Q: An exposed tryptophan sits in a loop of this bacterial protein-tyrosine-phosphatase, near another loop bearing adjacent tyrosines. How does an 82-residue minibinder meet that site?

Target: MPAENRLQSCPMVRVLFVCMGNICRSPIAQGIFEALVRREGLEGKIRADSAGTGSWHVGEPPDPRAQEAALRRGVEIGGQRARRISPEDCRAFDYILTMDEENYRAVRALCPDGRAEVRPFLDFADTPETEVPDPYYGGPEGFEHVTNLLEEAAEGLLEEIRRRHLGRGRAG

Starting design: NRELEEQRELLRIAKEEYEKARAKYEAIKDGKLGEPQEVEIRGRIVKFPDGYDLEQYYRWTEREYRKNQREERRIIRRIRSQ

Folding the sequences together gives this model.
């Protein structure tokens, strides 16, 4: 009895992180979440990507300050390149997670009927803050603050995905 | 004082980018909004599909500039309360 013909396991859960430029907030979120997924052995069940709602950074690597903040957590994001979110993303992802209210409105306009669950990323963090601030014109403290928020939300998101999609009691 | 000096440099940068974006938008708003635009941003040529995308960029720089103005005021108030 071949393993691929047994009861089909849970479908792949696909997560898209969205900010405006796709060079600061969403690349950090993707990198941190991917690291958590790897640590938990869930690479075969969860995939992540990121995109931006604006066009002016398309093709750029993550901001060097974002790369430094991620690297302090042991996460390398320098291989990512900014891209703009497209209607195809609305159908390709199960979760589309936004950093602030403007991101949310832009994604809702692009994905009015999509299968994706469009939510603020901080719904998954235990914090009174409702938005991840854009650190682009801020100092290094802004990047650390943003990264701390993204870490907490990433942990909460993984727990939610385990519970909703993976959590029928069996190890693995 | 170092925090204030750092914030003032951030504000200067944000103001410069806002003023450049505003000037570019003002140059096209009265007849070229439907046309593709190419704008130099931080040493790179950025291609906007139309002037409405450029307006999105301009409005973003405006918000960031105002945010940095508020942060400078917050720091000054904190220094004065010590």
């Amino acid at each position: 009895m071949p393993a691929e013909n047994r009861l089909q396991s849970c479908p792949m859960v696909r997560v898209l992180f969205v900010c405006m430029g796709n060079i600061c907030r969403s690349p950090i979120a993707q990198g941190i979440f991917e690291a958590l997924v790897r640590r938990e052995g869930l690479e075969g069940k969860i995939r992540a990507d990121s995109a931006g709602t604006g066009s002016w950074h398309v093709g750029e690597p993550p901001d060097p300050r974002a790369q430094e903040a991620a690297l302090r957590r042991g996460v390398e994001i320098g291989g990512q390149r900014a891209r703009r979110i497209s209607p195809e993303d609305c159908r390709a992802f199960d979760y589309i997670l936004t950093m602030d209210e403007e991101n949310y409105r832009a994604v809702r306009a692009l994905c009015p009927d999509g299968r994706a669950e469009v939510r603020p990323f901080l719904d998954f963090a235990d914090t009174p803050e409702t938005e991840v601030p854009d650190p682009y014109y801020g100092g290094p403290e802004g990047f650390e603050h943003v990264t701390n928020l993204l870490e907490e939300a990433a942990e909460g998101l993984l727990e939610e995905i385990r519970r909703r999609h993976l959590g029928r009691g069996r190890a693995g | 004082n170092r925090e204030l000096e750092e914030q003032r440099e951030l504000l200067r940068i944000a103001k410069e980018e806002y003023e450049k974006a505003r000037a570019k938008y003002e140059a096209i708003k009265d007849g070229k909004l439907g046309e593709p635009q190419e704008v130099e941003i931080r040493g790179r040529i950025v291609k906007f599909p139309d002037g409405y995308d450029l307006e999105q960029y301009y409005r973003w720089t405006e918000r960031e500039y105002r945010k940095n103005q508020r942060e400078e005021r917050r720091i000054i108030r904190r220094i004065r309360s010590q």

A: All structures and outcomes here are computed predictions, untested by experiment. Binder V46, F48, Q56, Y57 and W60 surround the tryptophan, target W56, while the binder's first helix lies against target Y137. Binder R44, D53 and R63 form salt bridges with target E60, R84 and E102, respectively. This is our working design until a variant outranks it.

Q: What does E17I+Y57L do to the binder?

A: It gives a poorer predicted binder. Binder E17 normally rests against target Y137, and binder Y57, in the second helix, against target W56. The variant cannot be placed reliably on the target, and either change could be responsible.

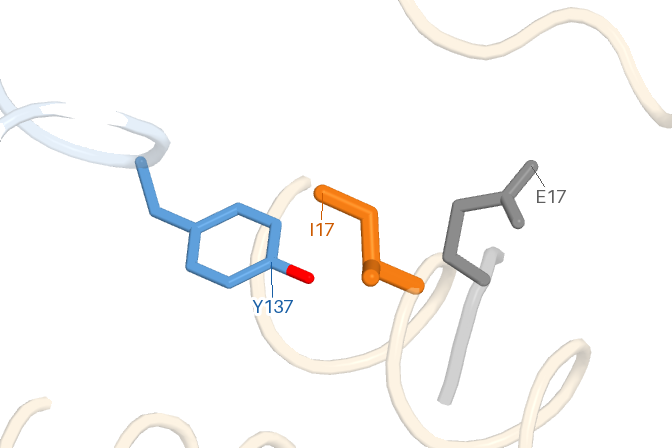
E17I beside target Y137, with the old side chain gray, the new one orange and the target blue. Throughout, dashed lines are the polar contacts of just the one model drawn; some don't hold up in repeat predictions, and the text doesn't count them.

Q: And E17W+R42E?

A: This pair is expected to hurt, leaving the binding arrangement uncertain. It puts a bulky ring beside target Y137 and reverses the charge of binder R42, a loop residue that hydrogen bonds to target Y136. Crowding or loss of that bond could explain it.

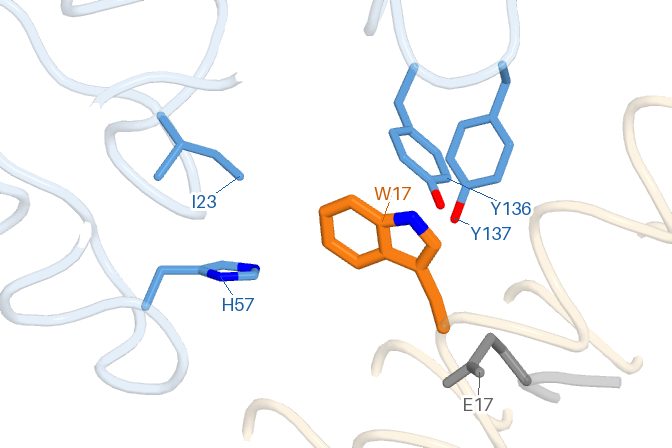
E17W with target I23, H57, Y136 and Y137.

Q: How does L10F+Q56V fare?

A: It is predicted to be tolerated, ranking about level, and is not kept. In the first helix, binder F10 retains leucine's contacts with target Y137 and G138 and also reaches G139. Binder V56 meets target W56 as glutamine does, while binder R44 loses its hydrogen bond to the backbone of target V58.

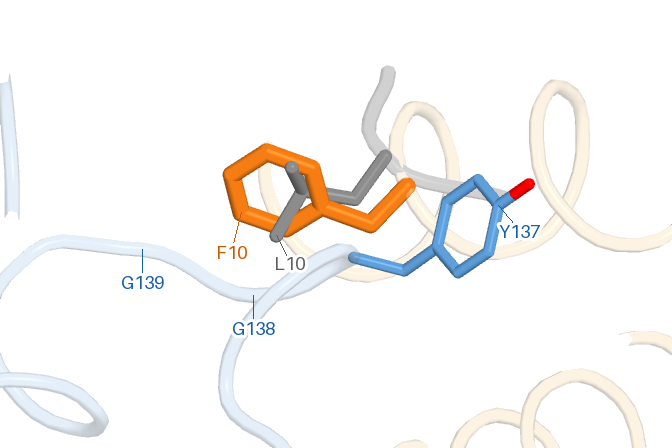
L10F with target Y137, G138 and G139.

Q: What about E17F+N68W?

A: Little difference is expected, so the working design stays. Binder F17 touches target Y136 as well as Y137, but binder position 68, in the second helix, only grazes Y137 with either side chain. Binder R44 trades some contact with target V58 and E60 for Y136, and binder W60 loses its hydrogen bond to target D134. Gains and losses may cancel.

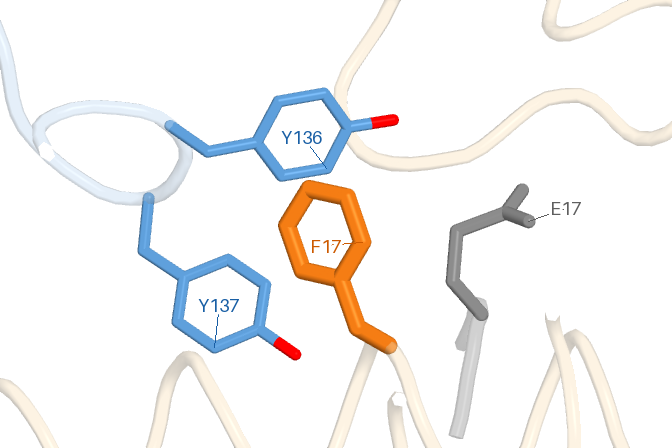
E17F with target Y136 and Y137.

Q: What comes of V46A+Y57Q?

A: The pair is predicted to be damaging, and no dependable complex emerges. Binder V46, in the second strand, and Y57 both lie against target W56. A small alanine and a polar glutamine probably offer that ring less cover, though their effects cannot be separated.

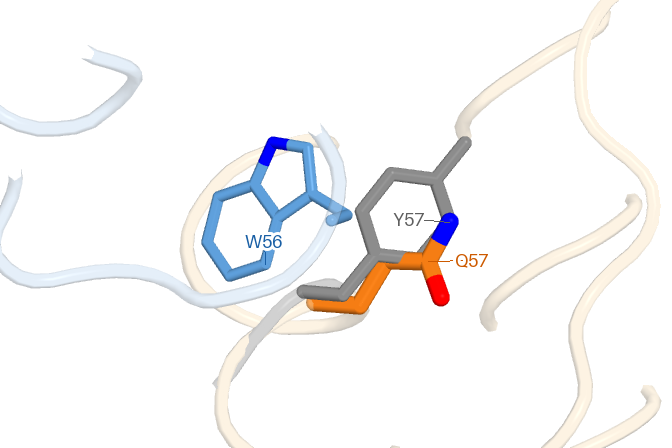
Y57Q, laid onto the earlier design's pose, beside target W56.

Q: And R63Y alone?

A: That design is a poorer predicted binder, with no well-defined placement. Binder R63, in the second helix, pairs with target E102. Neutral tyrosine cannot form that salt bridge, which suggests the positive charge matters here.

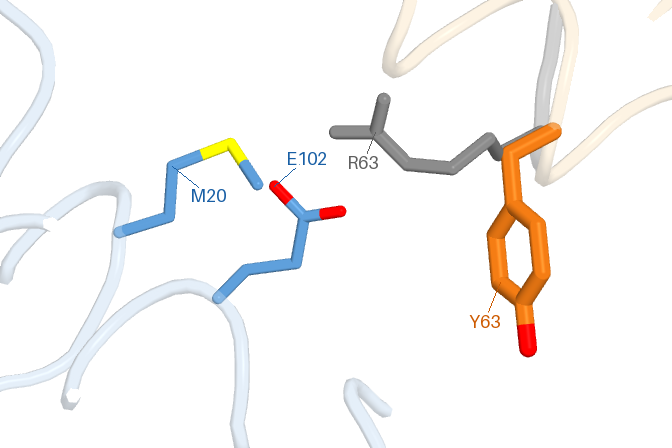
R63Y with target M20 and E102.

Q: What is the effect of G34E+Y65L?

A: These changes are expected to hurt, and the complex becomes uncertain. Neither binder G34, in a loop, nor Y65, in the second helix, touches the target consistently, so contacts do not explain it. The binder's own fold might be affected.

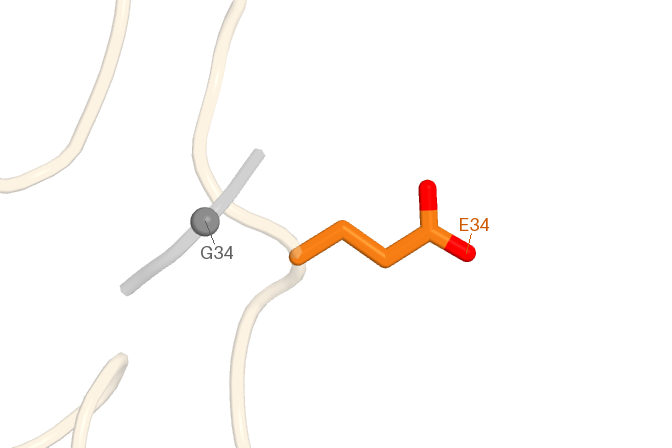
G34E, laid onto the earlier design's pose, with no target residue close enough to draw.

Q: How about L10S+V46L?

A: This is a better predicted binder and becomes the working design. Binder S10 gives up leucine's contact with target G138 but stays against Y137 and hydrogen bonds to its backbone. Binder L46 only brushes target W56, where valine sits more firmly, and binder R44 loses some contact with target V58 and E60. The new hydrogen bond may contribute, but neither change appears alone.

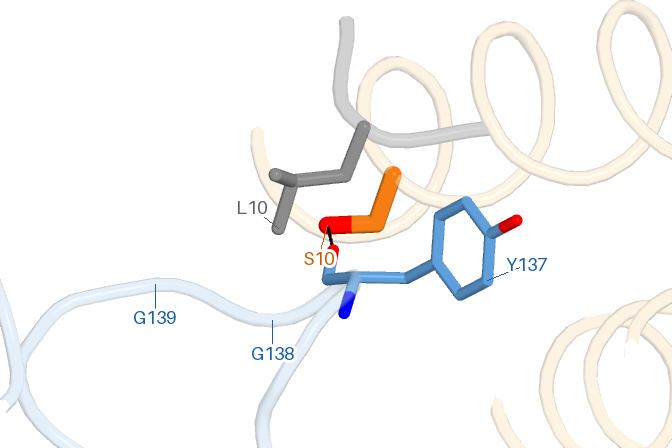
L10S with target Y137, G138 and G139.

Q: From there, what does L46H+F48I do?

A: It is predicted to be severely damaging, with no reliable docking. On the binder's second strand, L46 lightly touches target W56 and F48 presses against it. Introducing a more polar histidine while removing the phenyl ring may disrupt the tryptophan's hydrophobic surroundings.

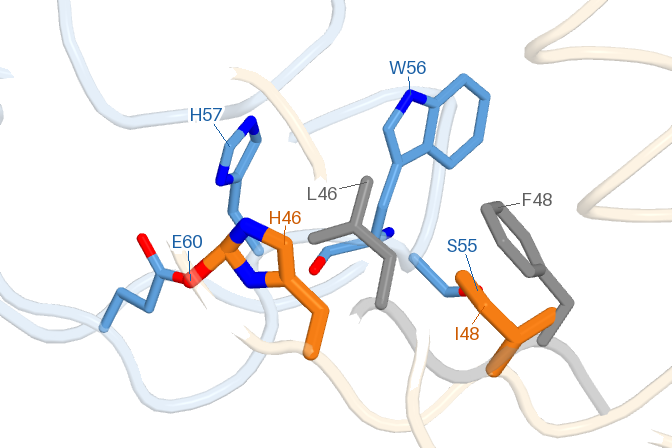
L46H+F48I with target S55, W56, H57 and E60.

Q: And S10E+D53P?

A: The result is a far poorer predicted binder whose position is unresolved. Glutamate puts a long, charged side chain where binder S10 meets the backbone of target Y137. Proline removes binder D53's salt bridge to target R84 and may distort the second helix. Either could account for the drop.

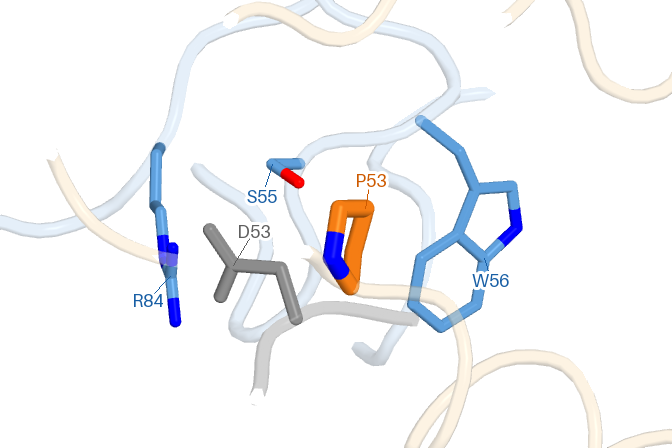
D53P, laid onto the earlier design's pose, with target S55, W56 and R84.

Q: Where does D53S+E64M land?

A: It is expected to hurt, and yields no trustworthy arrangement. Binder E64, in the second helix, touches target Y137 and the similarly charged D134. Methionine should relieve that repulsion, but serine cannot keep binder D53's salt bridge to target R84. The cost could come from either position.

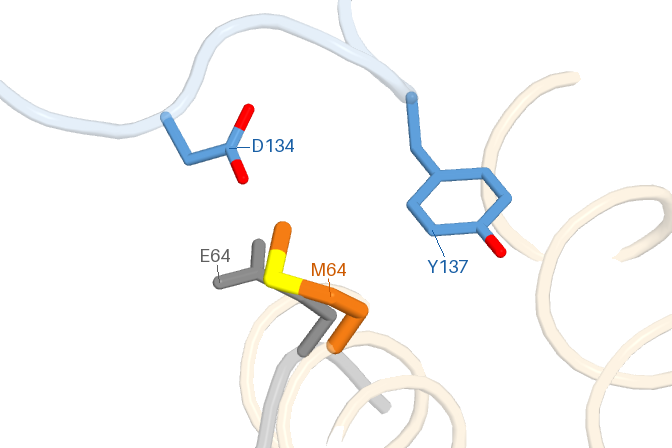
E64M with target D134 and Y137.

Q: What about E17D?

A: This change is predicted to be strongly advantageous and is carried forward. In the working design, binder E17 both touches and hydrogen bonds to target Y137, and D17 does the same. Binder R42 also regains its hydrogen bond to target Y136. Aspartate is one carbon shorter and may let the tyrosine loop settle better, although the contacts only partly explain so large a gain.

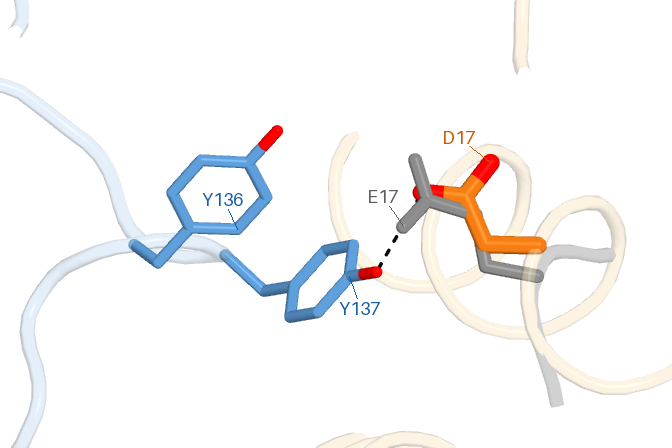
E17D with target Y136 and Y137.

Q: How does P49A+Q56V compare?

A: The pair is expected to help, and both join the working design. Binder P49, in a loop, rests against target S55, whereas A49 bonds to it through its backbone, plausibly using the amide hydrogen that proline lacks. Binder V56 loses glutamine's hydrogen bond to the backbone of target T53 and only skims M20, W56 and E102.

Meanwhile, binder D53 gains hydrogen bonds to target S55 and contact with W56. Binder W60 leaves target W56, binder R63 sits less snugly against target E102, and binder E64 moves away from target D134's charge. Since Q56V brings no gain alongside L10F, alanine is a plausible contributor, but this design does not isolate it.

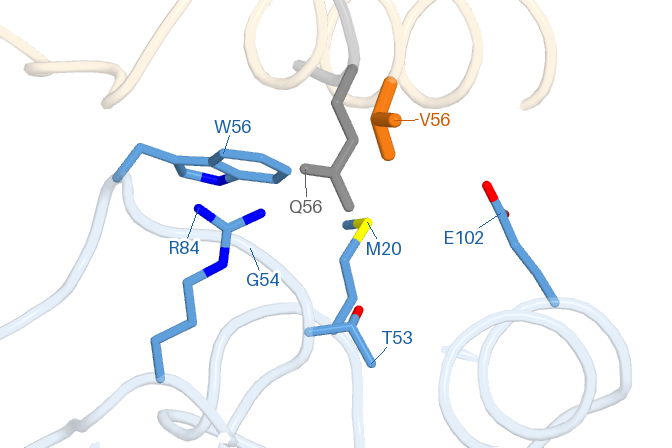
Q56V with target M20, T53, G54, W56, R84 and E102.

Q: What happens with E64L?

A: It makes a much poorer predicted binder. Leucine keeps glutamate's contact with target Y137 and also touches D134, but binder A49 loses its bond to target S55, and binder D53 its contact with target W56. A nonpolar group may suit the surroundings of target D134 poorly, which would also fit the design containing E64M.

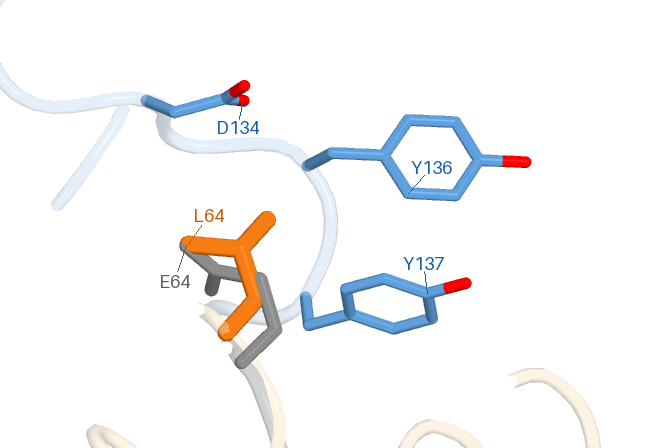
E64L with target D134, Y136 and Y137.

Q: And W60Y?

A: The swap is predicted to be roughly neutral and is not adopted. Like tryptophan, binder Y60 touches target M20, D134 and Y137 and hydrogen bonds to D134. Contact with target Y136 goes, and binder E64 again approaches target D134. Either ring seems adequate, perhaps because both carry a hydrogen-bond donor.

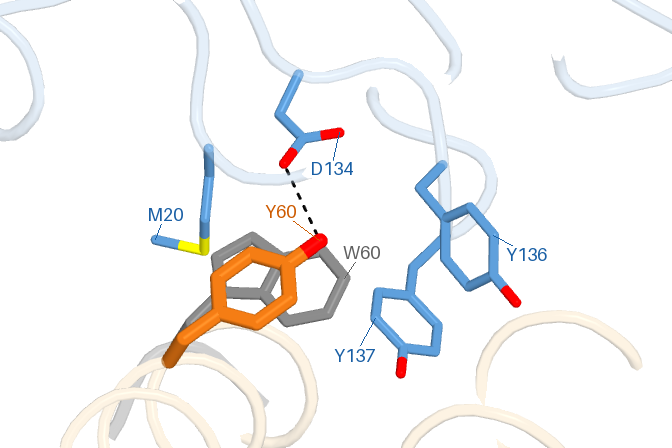
W60Y with target M20, D134, Y136 and Y137.

Q: What does A49E do?

A: It is expected neither to help nor to hurt, so alanine stays. Binder E49 preserves the backbone hydrogen bond to target S55, leans against S55 and R84, and forms a salt bridge with the latter. That may add little because binder D53 already pairs with this arginine.

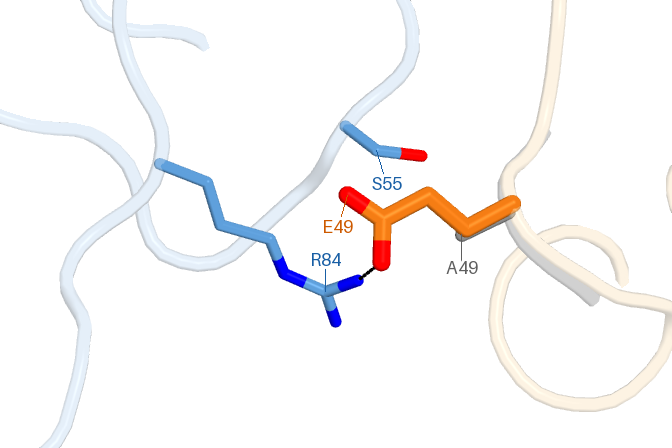
A49E with target S55 and R84.

Q: Which design ranks highest overall?

A: The one carrying L10S+E17D+V46L+P49A+Q56V. It is a far better predicted binder than the start, with a confidently modelled interface.

Final design: NRELEEQRESLRIAKEDYEKARAKYEAIKDGKLGEPQEVEIRGRILKFADGYDLEVYYRWTEREYRKNQREERRIIRRIRSQ

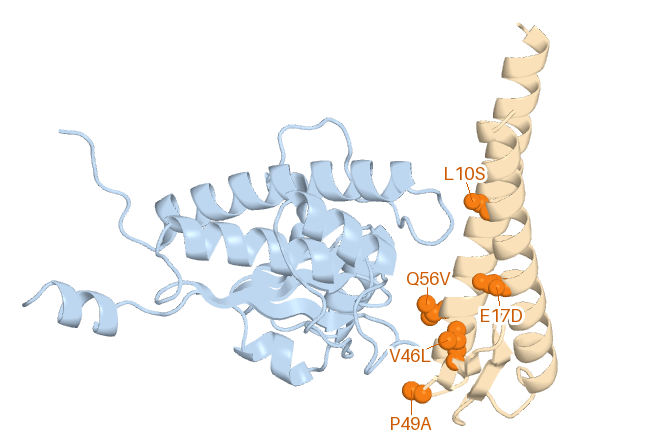
The final complex, with the target pale blue, the binder pale orange and side chains that differ from the start as orange spheres.

Q: So what does this target want from a binder?

A: Around target Y137, the predictions favor a short acid at binder position 17, the clearest single gain, alongside nonpolar I13 and A14 and hydrogen-bonding S10. Binder R42 bonds to target Y136, and tryptophan or tyrosine at binder position 60 bonds to target D134.

Around target W56, they favor hydrophobic cover from binder L46, F48 and Y57, with a backbone at position 49 free to bond to target S55. Binder R44, D53 and R63 supply charges opposite to target E60, R84 and E102.

The predictions argue against replacing binder R63 with tyrosine or E64 with leucine. On the weaker evidence of paired changes, they also discourage removing binder D53 or the rings of F48 and Y57. Extra contact, as with binder F10, F17 or E49, does not by itself promise better predicted binding.